Minibinder variants against lumazine synthase

The target is 6,7-dimethyl-8-ribityllumazine synthase from Bacteroidota.

Target sequence: MIAIVKSNFNQEVTDALLKGCIDCLNETSTPFELFEVPGAVETVGFSNKLVAAKKYAGLIVIGAVIKGDTDHYEYVCDYVVQGHATLAATSPIPIIFGILTTQNEELALERALPTKMNKGKEFAITALEMIELYAKAT

Starting binder, the first baseline: MKRKIDEFSDGDYKIVVFYDEDEDEYELNVLDKDGNVILIIFLSGFSEEEIKRFAEKLVRKLAEN

Predicted starting complex, target first:
């Protein structure tokens, strides 16, 4: 069972990532539960809750942080990177960091759309590989 | 297609930074003391220098815990 935590901020991008991710998980018959949070920042706390629940073999975090006119971009990127890395350091399950960081929405859509780079599929493949890797490490 | 850019170690952790030329993005692999990858971070929209600063700050933060 994989948990997916999806940010709804920049929803066109995150929905495209989710599409590629879910299509891949369905093709491999991998069960999943979807959880939606308001923004990328909120994924950190919720990911911590899901790891503590001890119900999942792996966690996929989906989000998009797009640079604006202010310096908030770097702050949000720092927050989500540090928060998930700190969680991963102690987590018994792999954490897949599927949060895109781009200069603009066009670049984010190029990465997210299943008809383009389809990064969501790559996140799902990585999740399956990491679950196997974690099993070998125990 | 991926080139190693640099690596940063502090305490029990290491972060290896790659640049993926095909996808024009950086990949940061966070490793524990046994060399196991525990997180893979993909970042774009940053300069190489900014990525190195992210990696160095991150490994130092992990080592403090």
């Amino acid at each position: 069972m994989i948990a997916i935590v999806k940010s709804n901020f920049n929803q066109e991008v995150t929905d495209a990532l989710l599409k590629g991710c879910i299509d891949c998980l369905n093709e491999t018959s991998t069960p999943f539960e979807l959880f939606e949070v308001p923004g990328a920042v909120e994924t950190v706390g919720f990911s911590n809750k899901l790891v503590a629940a001890k119900k999942y073999a792996g966690l996929i975090v989906i989000g998009a942080v797009i640079k604006g006119d202010t310096d908030h971009y770097e702050y949000v990127c720092d927050y989500v990177v540090q928060g998930h890395a700190t969680l991963a350091a102690t987590s018994p399950i792999p954490i897949i960091f599927g949060i895109l960081t781009t200069q603009n929405e066009e670049l984010a859509l190029e990465r997210a759309l299943p008809t383009k780079m389809n990064k969501g599929k790559e996140f799902a493949i990585t999740a399956l590989e990491m679950i196997e890797l974690y099993a070998k490490a125990t | 297609m991926k080139r190693k850019i640099d690596e940063f170690s502090d305490g029990d952790y290491k972060i290896v930074v790659f640049y993926d030329e095909d996808e024009d993005e950086y990949e940061l692999n966070v490793l524990d003391k046994d060399g196991n990858v525990i997180l893979i971070i993909f970042l774009s929209g940053f300069s190489e220098e900014e990525i190195k600063r992210f990696a160095e700050k991150l490994v130092r933060k992990l080592a403090e815990n």

All structures and binding effects described here come from computation, not measurement.

Ser44→Leu seems not to matter for predicted binding. This binder loop residue keeps its backbone hydrogen bonds to target Tyr73 and Thr101. Leucine gives up the hydroxyl's bond to the Thr101 backbone but adds a backbone-to-backbone bond there and touches target Thr102 and Arg111, apparently an even trade. The baseline stays.

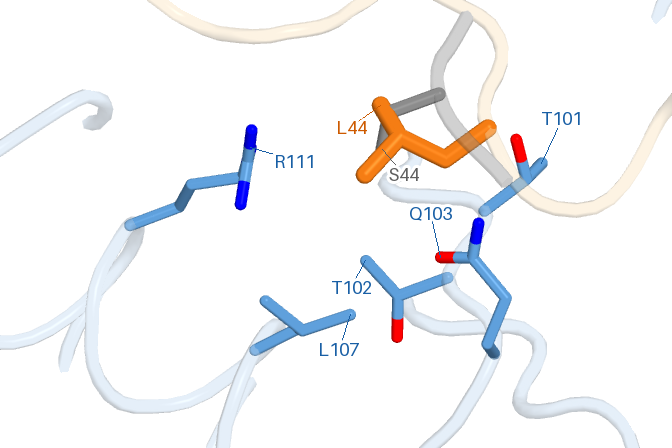
Ser44→Leu near target Thr101, Thr102 and Arg111, with the old side chain gray, the new one orange and target residues blue. Only one of the repeated predictions is pictured each time, with dashes for its possible hydrogen bonds; the text counts only contacts that most of the models share.

The Glu25→Pro variant is predicted to keep its affinity. Proline in the binder's third strand loses the salt bridge to target Lys119, while binder Asp24 forms one with target Arg111, which may compensate. Glu25 is kept.

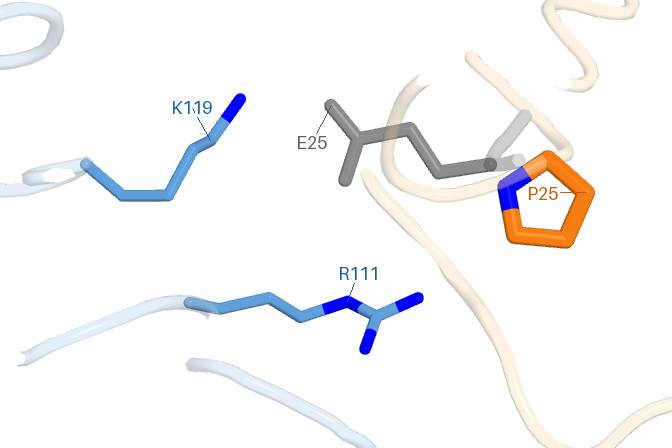
Glu25→Pro with target Arg111 and Lys119.

In the Ile38→Val variant, modelled recognition of the target is poorer. In the binder's fourth strand, valine still reaches target Ala89 and adds Ala88, but the backbone hydrogen bond to target Tyr134 disappears. Binder Ser44 also loses its bonds to target Thr101, so the cost may be spread along the strand. Ile38 stays.

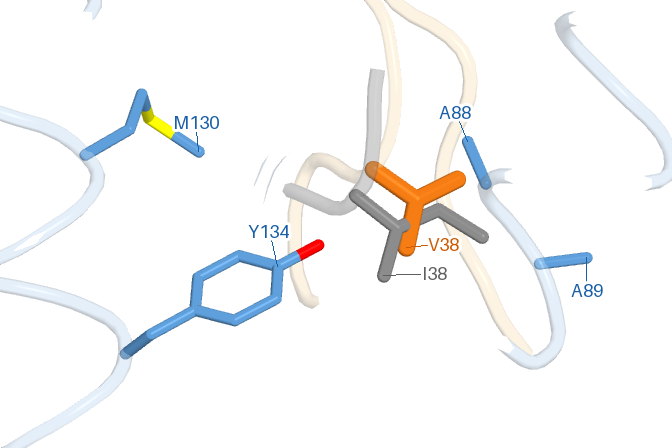
Ile38→Val with target Ala88, Ala89 and Tyr134.

Predicted affinity after Phe54→His is reduced. Phenylalanine on the binder's helix rests against target Cys77 and Asp78, whereas histidine finds no lasting contact. The more polar ring probably suits this spot poorly, and the mutation is dropped.

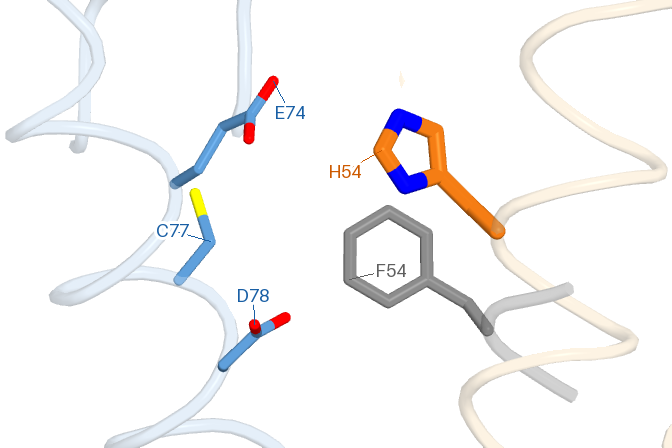
Phe54→His with target Cys77 and Asp78.

Computed affinity following Glu23→Tyr + Leu62→Trp turns out lower. Tyrosine in the binder's loop keeps contact with target Met117 and gains a backbone bond to Arg111, but loses the salt bridge to Lys119. Tryptophan on the binder's helix meets target Ala85, as leucine does. Neither mutation can be blamed alone, and neither is kept.

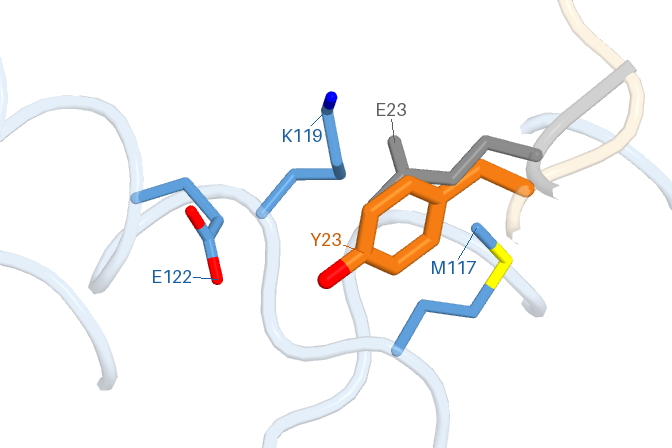
Glu23→Tyr with target Met117, Lys119 and Glu122.

Phe46→Ile + Lys61→Arg sends predicted binding far below the baseline. The binder loop loses its aromatic contact with target Tyr73 and Cys77, and binder Ser44 loses its bonds to target Thr101. Arginine on the binder's helix leans more fully on target Gln82. A loosened loop is a plausible cause, though the two effects cannot be separated. Both mutations are discarded.

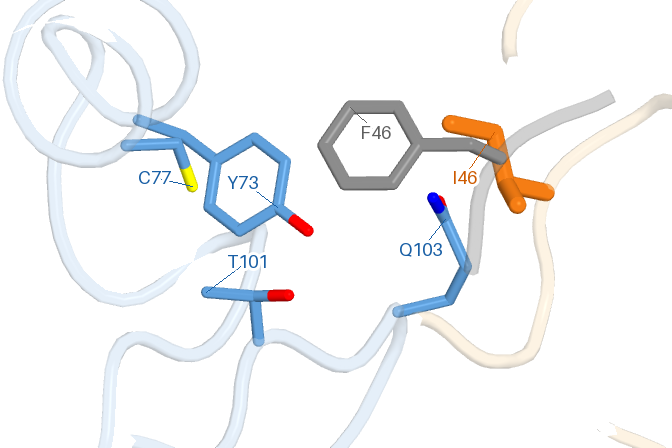
Phe46→Ile with target Tyr73, Cys77 and Thr101.

Gly45→Ala + Phe46→Asn seems to make no difference to predicted binding. Asparagine only grazes target Tyr73, but alanine settles against target Lys67, Thr102 and Gln103, with backbone bonds to Lys67 and Gln103. These gains may offset the missing ring, so the loop does not always need Phe46. The baseline is unchanged.

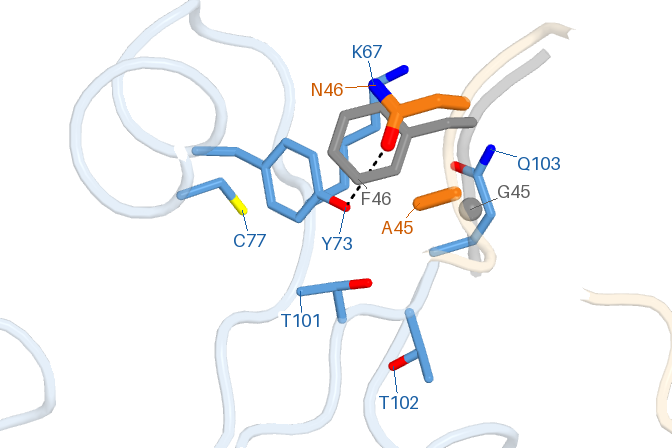
Gly45→Ala + Phe46→Asn with target Lys67, Tyr73, Thr102 and Gln103.

The Ser44→Gln variant is expected to hold its affinity. Glutamine retains the backbone bonds to target Tyr73 and Thr101 and swaps the hydroxyl's bond for contact with target Thr102. As with leucine, extra length brings no apparent net gain, and it is not adopted.

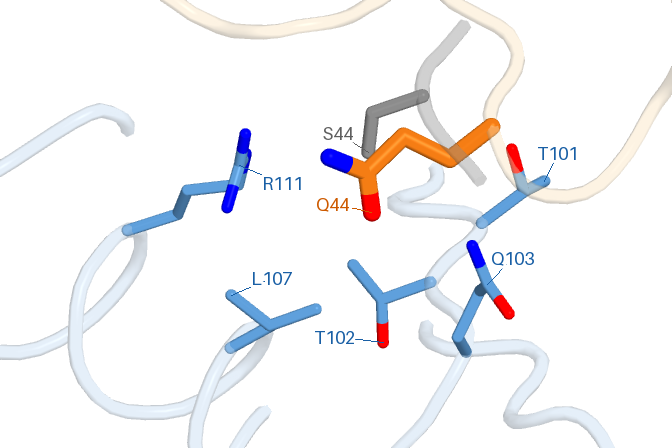
Ser44→Gln with target Thr101 and Thr102.

In the Leu39→Ser variant, predicted recognition is weaker. Leucine in the binder's fourth strand lies against target Ala85, Ala88 and Ile95, while serine just brushes the alanines. A small polar group likely leaves this hydrophobic patch underfilled. Leu39 stays.

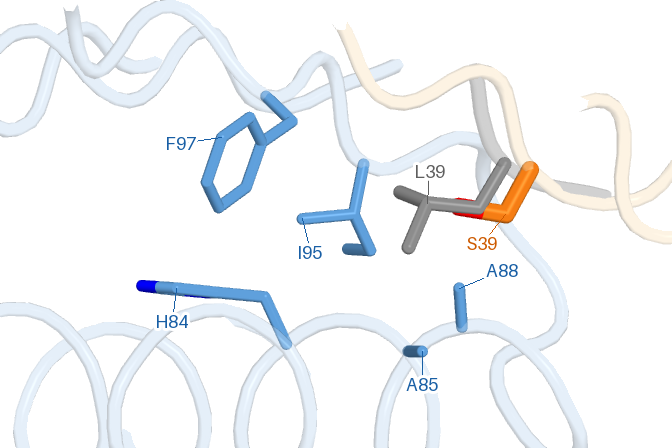
Leu39→Ser with target Ala85, Ala88 and Ile95.

Modelled affinity after Ile38→Trp is reduced. Like valine, tryptophan touches target Ala88 and Ala89 without the backbone bond to Tyr134. Binder Tyr13 also loses target Ala89 and binder Leu39 loses target Ile95, suggesting that the bulky ring displaces its neighbors. It is not kept.

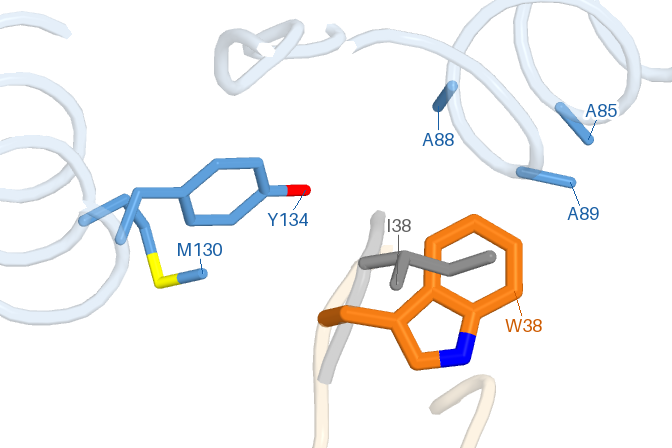
Ile38→Trp with target Ala88, Ala89 and Tyr134.

Predicted affinity following Leu58→Ile turns out about the same. This position on the binder's helix keeps target Val81 and Gln82 but lets go of Ala85. Either aliphatic shape seems adequate, and the baseline retains leucine.

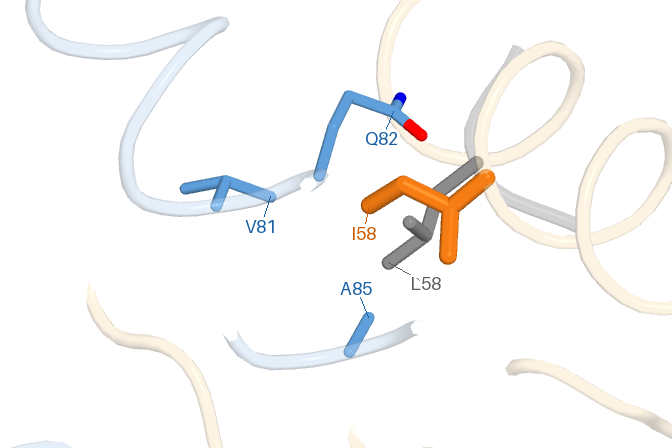
Leu58→Ile with target Val81, Gln82 and Ala85.

Ser44→Ala moves computed binding above the baseline. Alanine preserves the backbone bonds to target Tyr73 and Thr101, and binder Gly45 gains one to target Lys67, although binder Glu25 loses its salt bridge to target Lys119. Leucine and glutamine also remove the hydroxyl, without benefit, so the small side chain may be what lets the loop settle. This variant becomes the baseline.

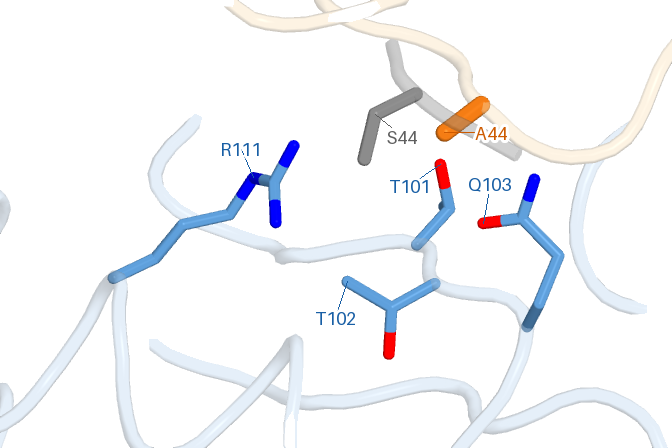
Ser44→Ala with target Thr101, Thr102 and Gln103.

Phe54→Met seems to help predicted binding. Methionine only skims target Glu74, Cys77 and Asp78, where phenylalanine sits firmly against Cys77, Asp78 and Val81. Binder Lys61 gains contact with target Gln82, but the contacts do not readily explain the improvement. Given the histidine result, a nonpolar side chain may matter more than a ring. Met54 joins the baseline.

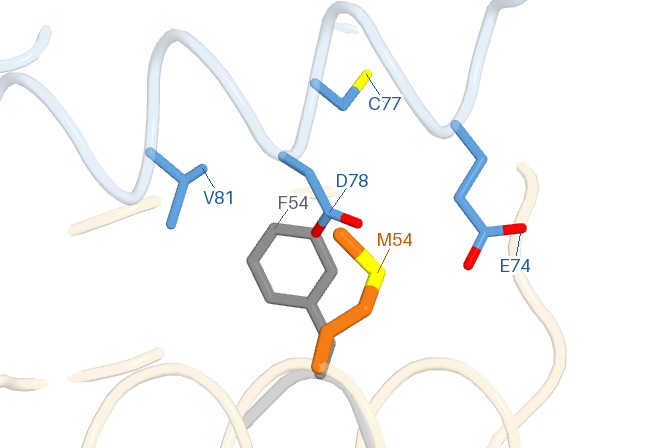
Phe54→Met with target Glu74, Cys77, Asp78 and Val81.

The Gly45→Asp variant is predicted to lose affinity. Aspartate touches target Thr102 and hydrogen-bonds with Gln103, but the loop's backbone bonds to target Lys67 and Tyr73 vanish. Since alanine is tolerated here alongside Asn46, the trouble may be aspartate's size or charge rather than the loss of glycine. Gly45 stays.

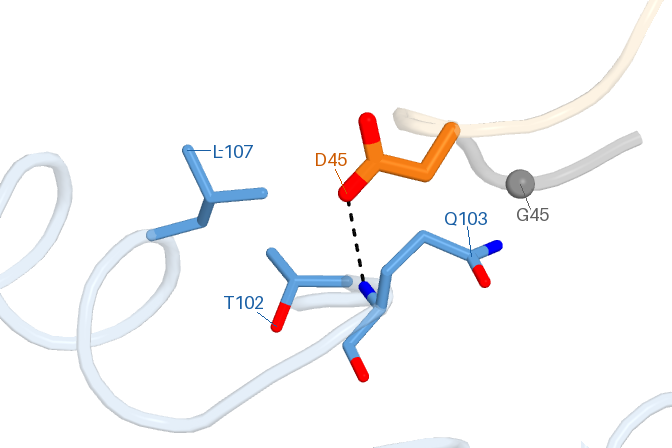
Gly45→Asp with target Thr102 and Gln103.

In the Glu23→Gln + Leu39→Ile variant, modelled recognition is better. Glutamine replaces the salt bridge to target Lys119 with a hydrogen bond and removes a negative charge near target Glu122. Isoleucine keeps target Ala85, Ala88, Ile95 and Phe97 and adds His84. Either change could be responsible, and both are carried forward.

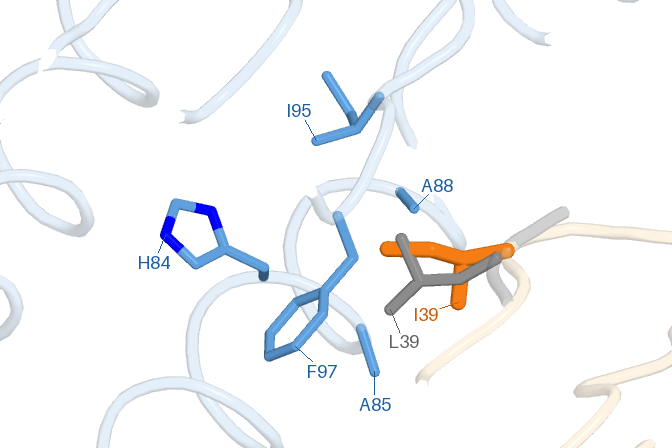
Leu39→Ile with target His84, Ala85, Ala88, Ile95 and Phe97.

Predicted affinity after Phe42→Trp is improved. In the baseline, this phenylalanine in the binder's fourth strand makes only glancing contact, whereas tryptophan fits against target Phe97, Phe123 and Thr126. The larger ring probably fills spare room on this aromatic surface. Binder Val37 also reaches target Met130, and binder Gly45 forms a backbone bond to target Gln103. Trp42 enters the baseline.

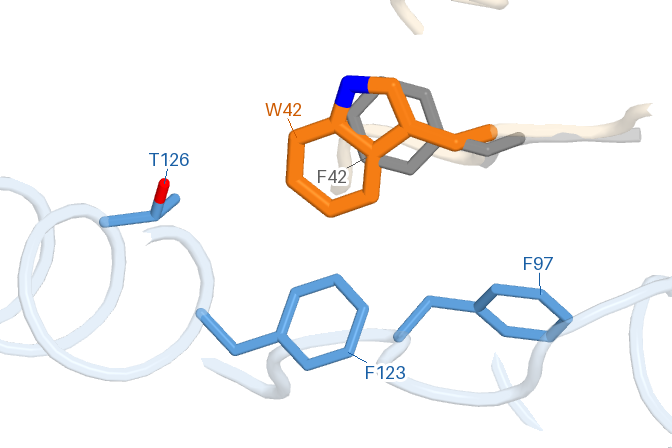
Phe42→Trp with target Phe97, Phe123 and Thr126.

Computed affinity following Ile39→Thr turns out lower. Threonine holds target Ala85 and Ala88 and hydrogen-bonds to the Ile95 backbone, but no longer lies against His84, Ile95 or Phe97. As with serine, a smaller polar residue seems a poor substitute for hydrophobic bulk, even though binder Ile38 regains its bond to target Tyr134. Ile39 stays.

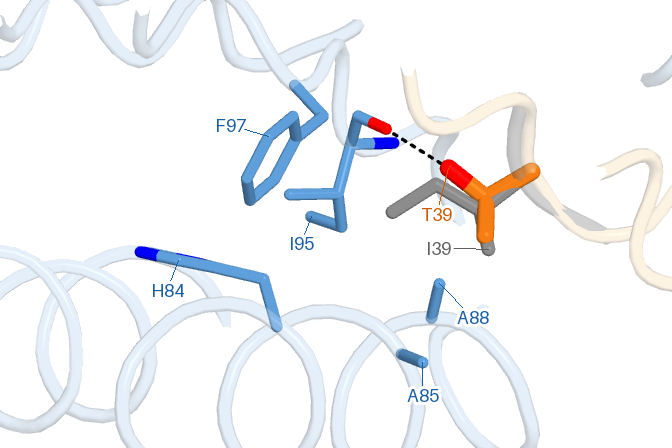
Ile39→Thr with target His84, Ala85, Ala88, Ile95 and Phe97.

The best design overall carries Glu23→Gln + Leu39→Ile + Phe42→Trp + Ser44→Ala + Phe54→Met. It is predicted to bind far better than the starting binder, and its interface is modelled with confidence.

Final sequence: MKRKIDEFSDGDYKIVVFYDEDQDEYELNVLDKDGNVIIIIWLAGFSEEEIKRMAEKLVRKLAEN

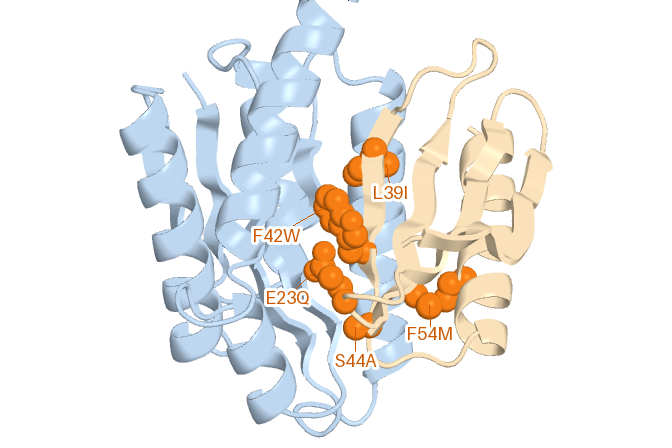
The final complex, with the target pale blue, the binder pale orange and side chains that differ from the start as orange spheres.

The predictions favor a hydrophobic fourth strand on the binder. Position 39 wants leucine or isoleucine against target Ala85, Ala88, Ile95 and Phe97, and position 42 does best with tryptophan against target Phe97, Phe123 and Thr126. Isoleucine suits position 38 beside target Ala89. Binder Ile41 and Leu43, never varied, cover target Val81, Phe97 and Thr101.

In the following loop, the models favor alanine at 44 and a small residue at 45, with the backbone bonding to target Thr101 and Gln103. Phenylalanine at 46 covers target Tyr73 and Cys77, though asparagine is tolerated together with Ala45. The binder's helix prefers methionine at 54 near target Cys77 and accepts leucine or isoleucine at 58 near target Val81. Glutamine at 23, tested only together with Ile39, hydrogen-bonds to target Lys119 and Glu122.

The predictions argue against small polar residues at binder position 39, valine or tryptophan at 38, aspartate at 45 and histidine at 54. They also disfavor Tyr23 combined with Trp62 and, most strongly, Ile46 combined with Arg61.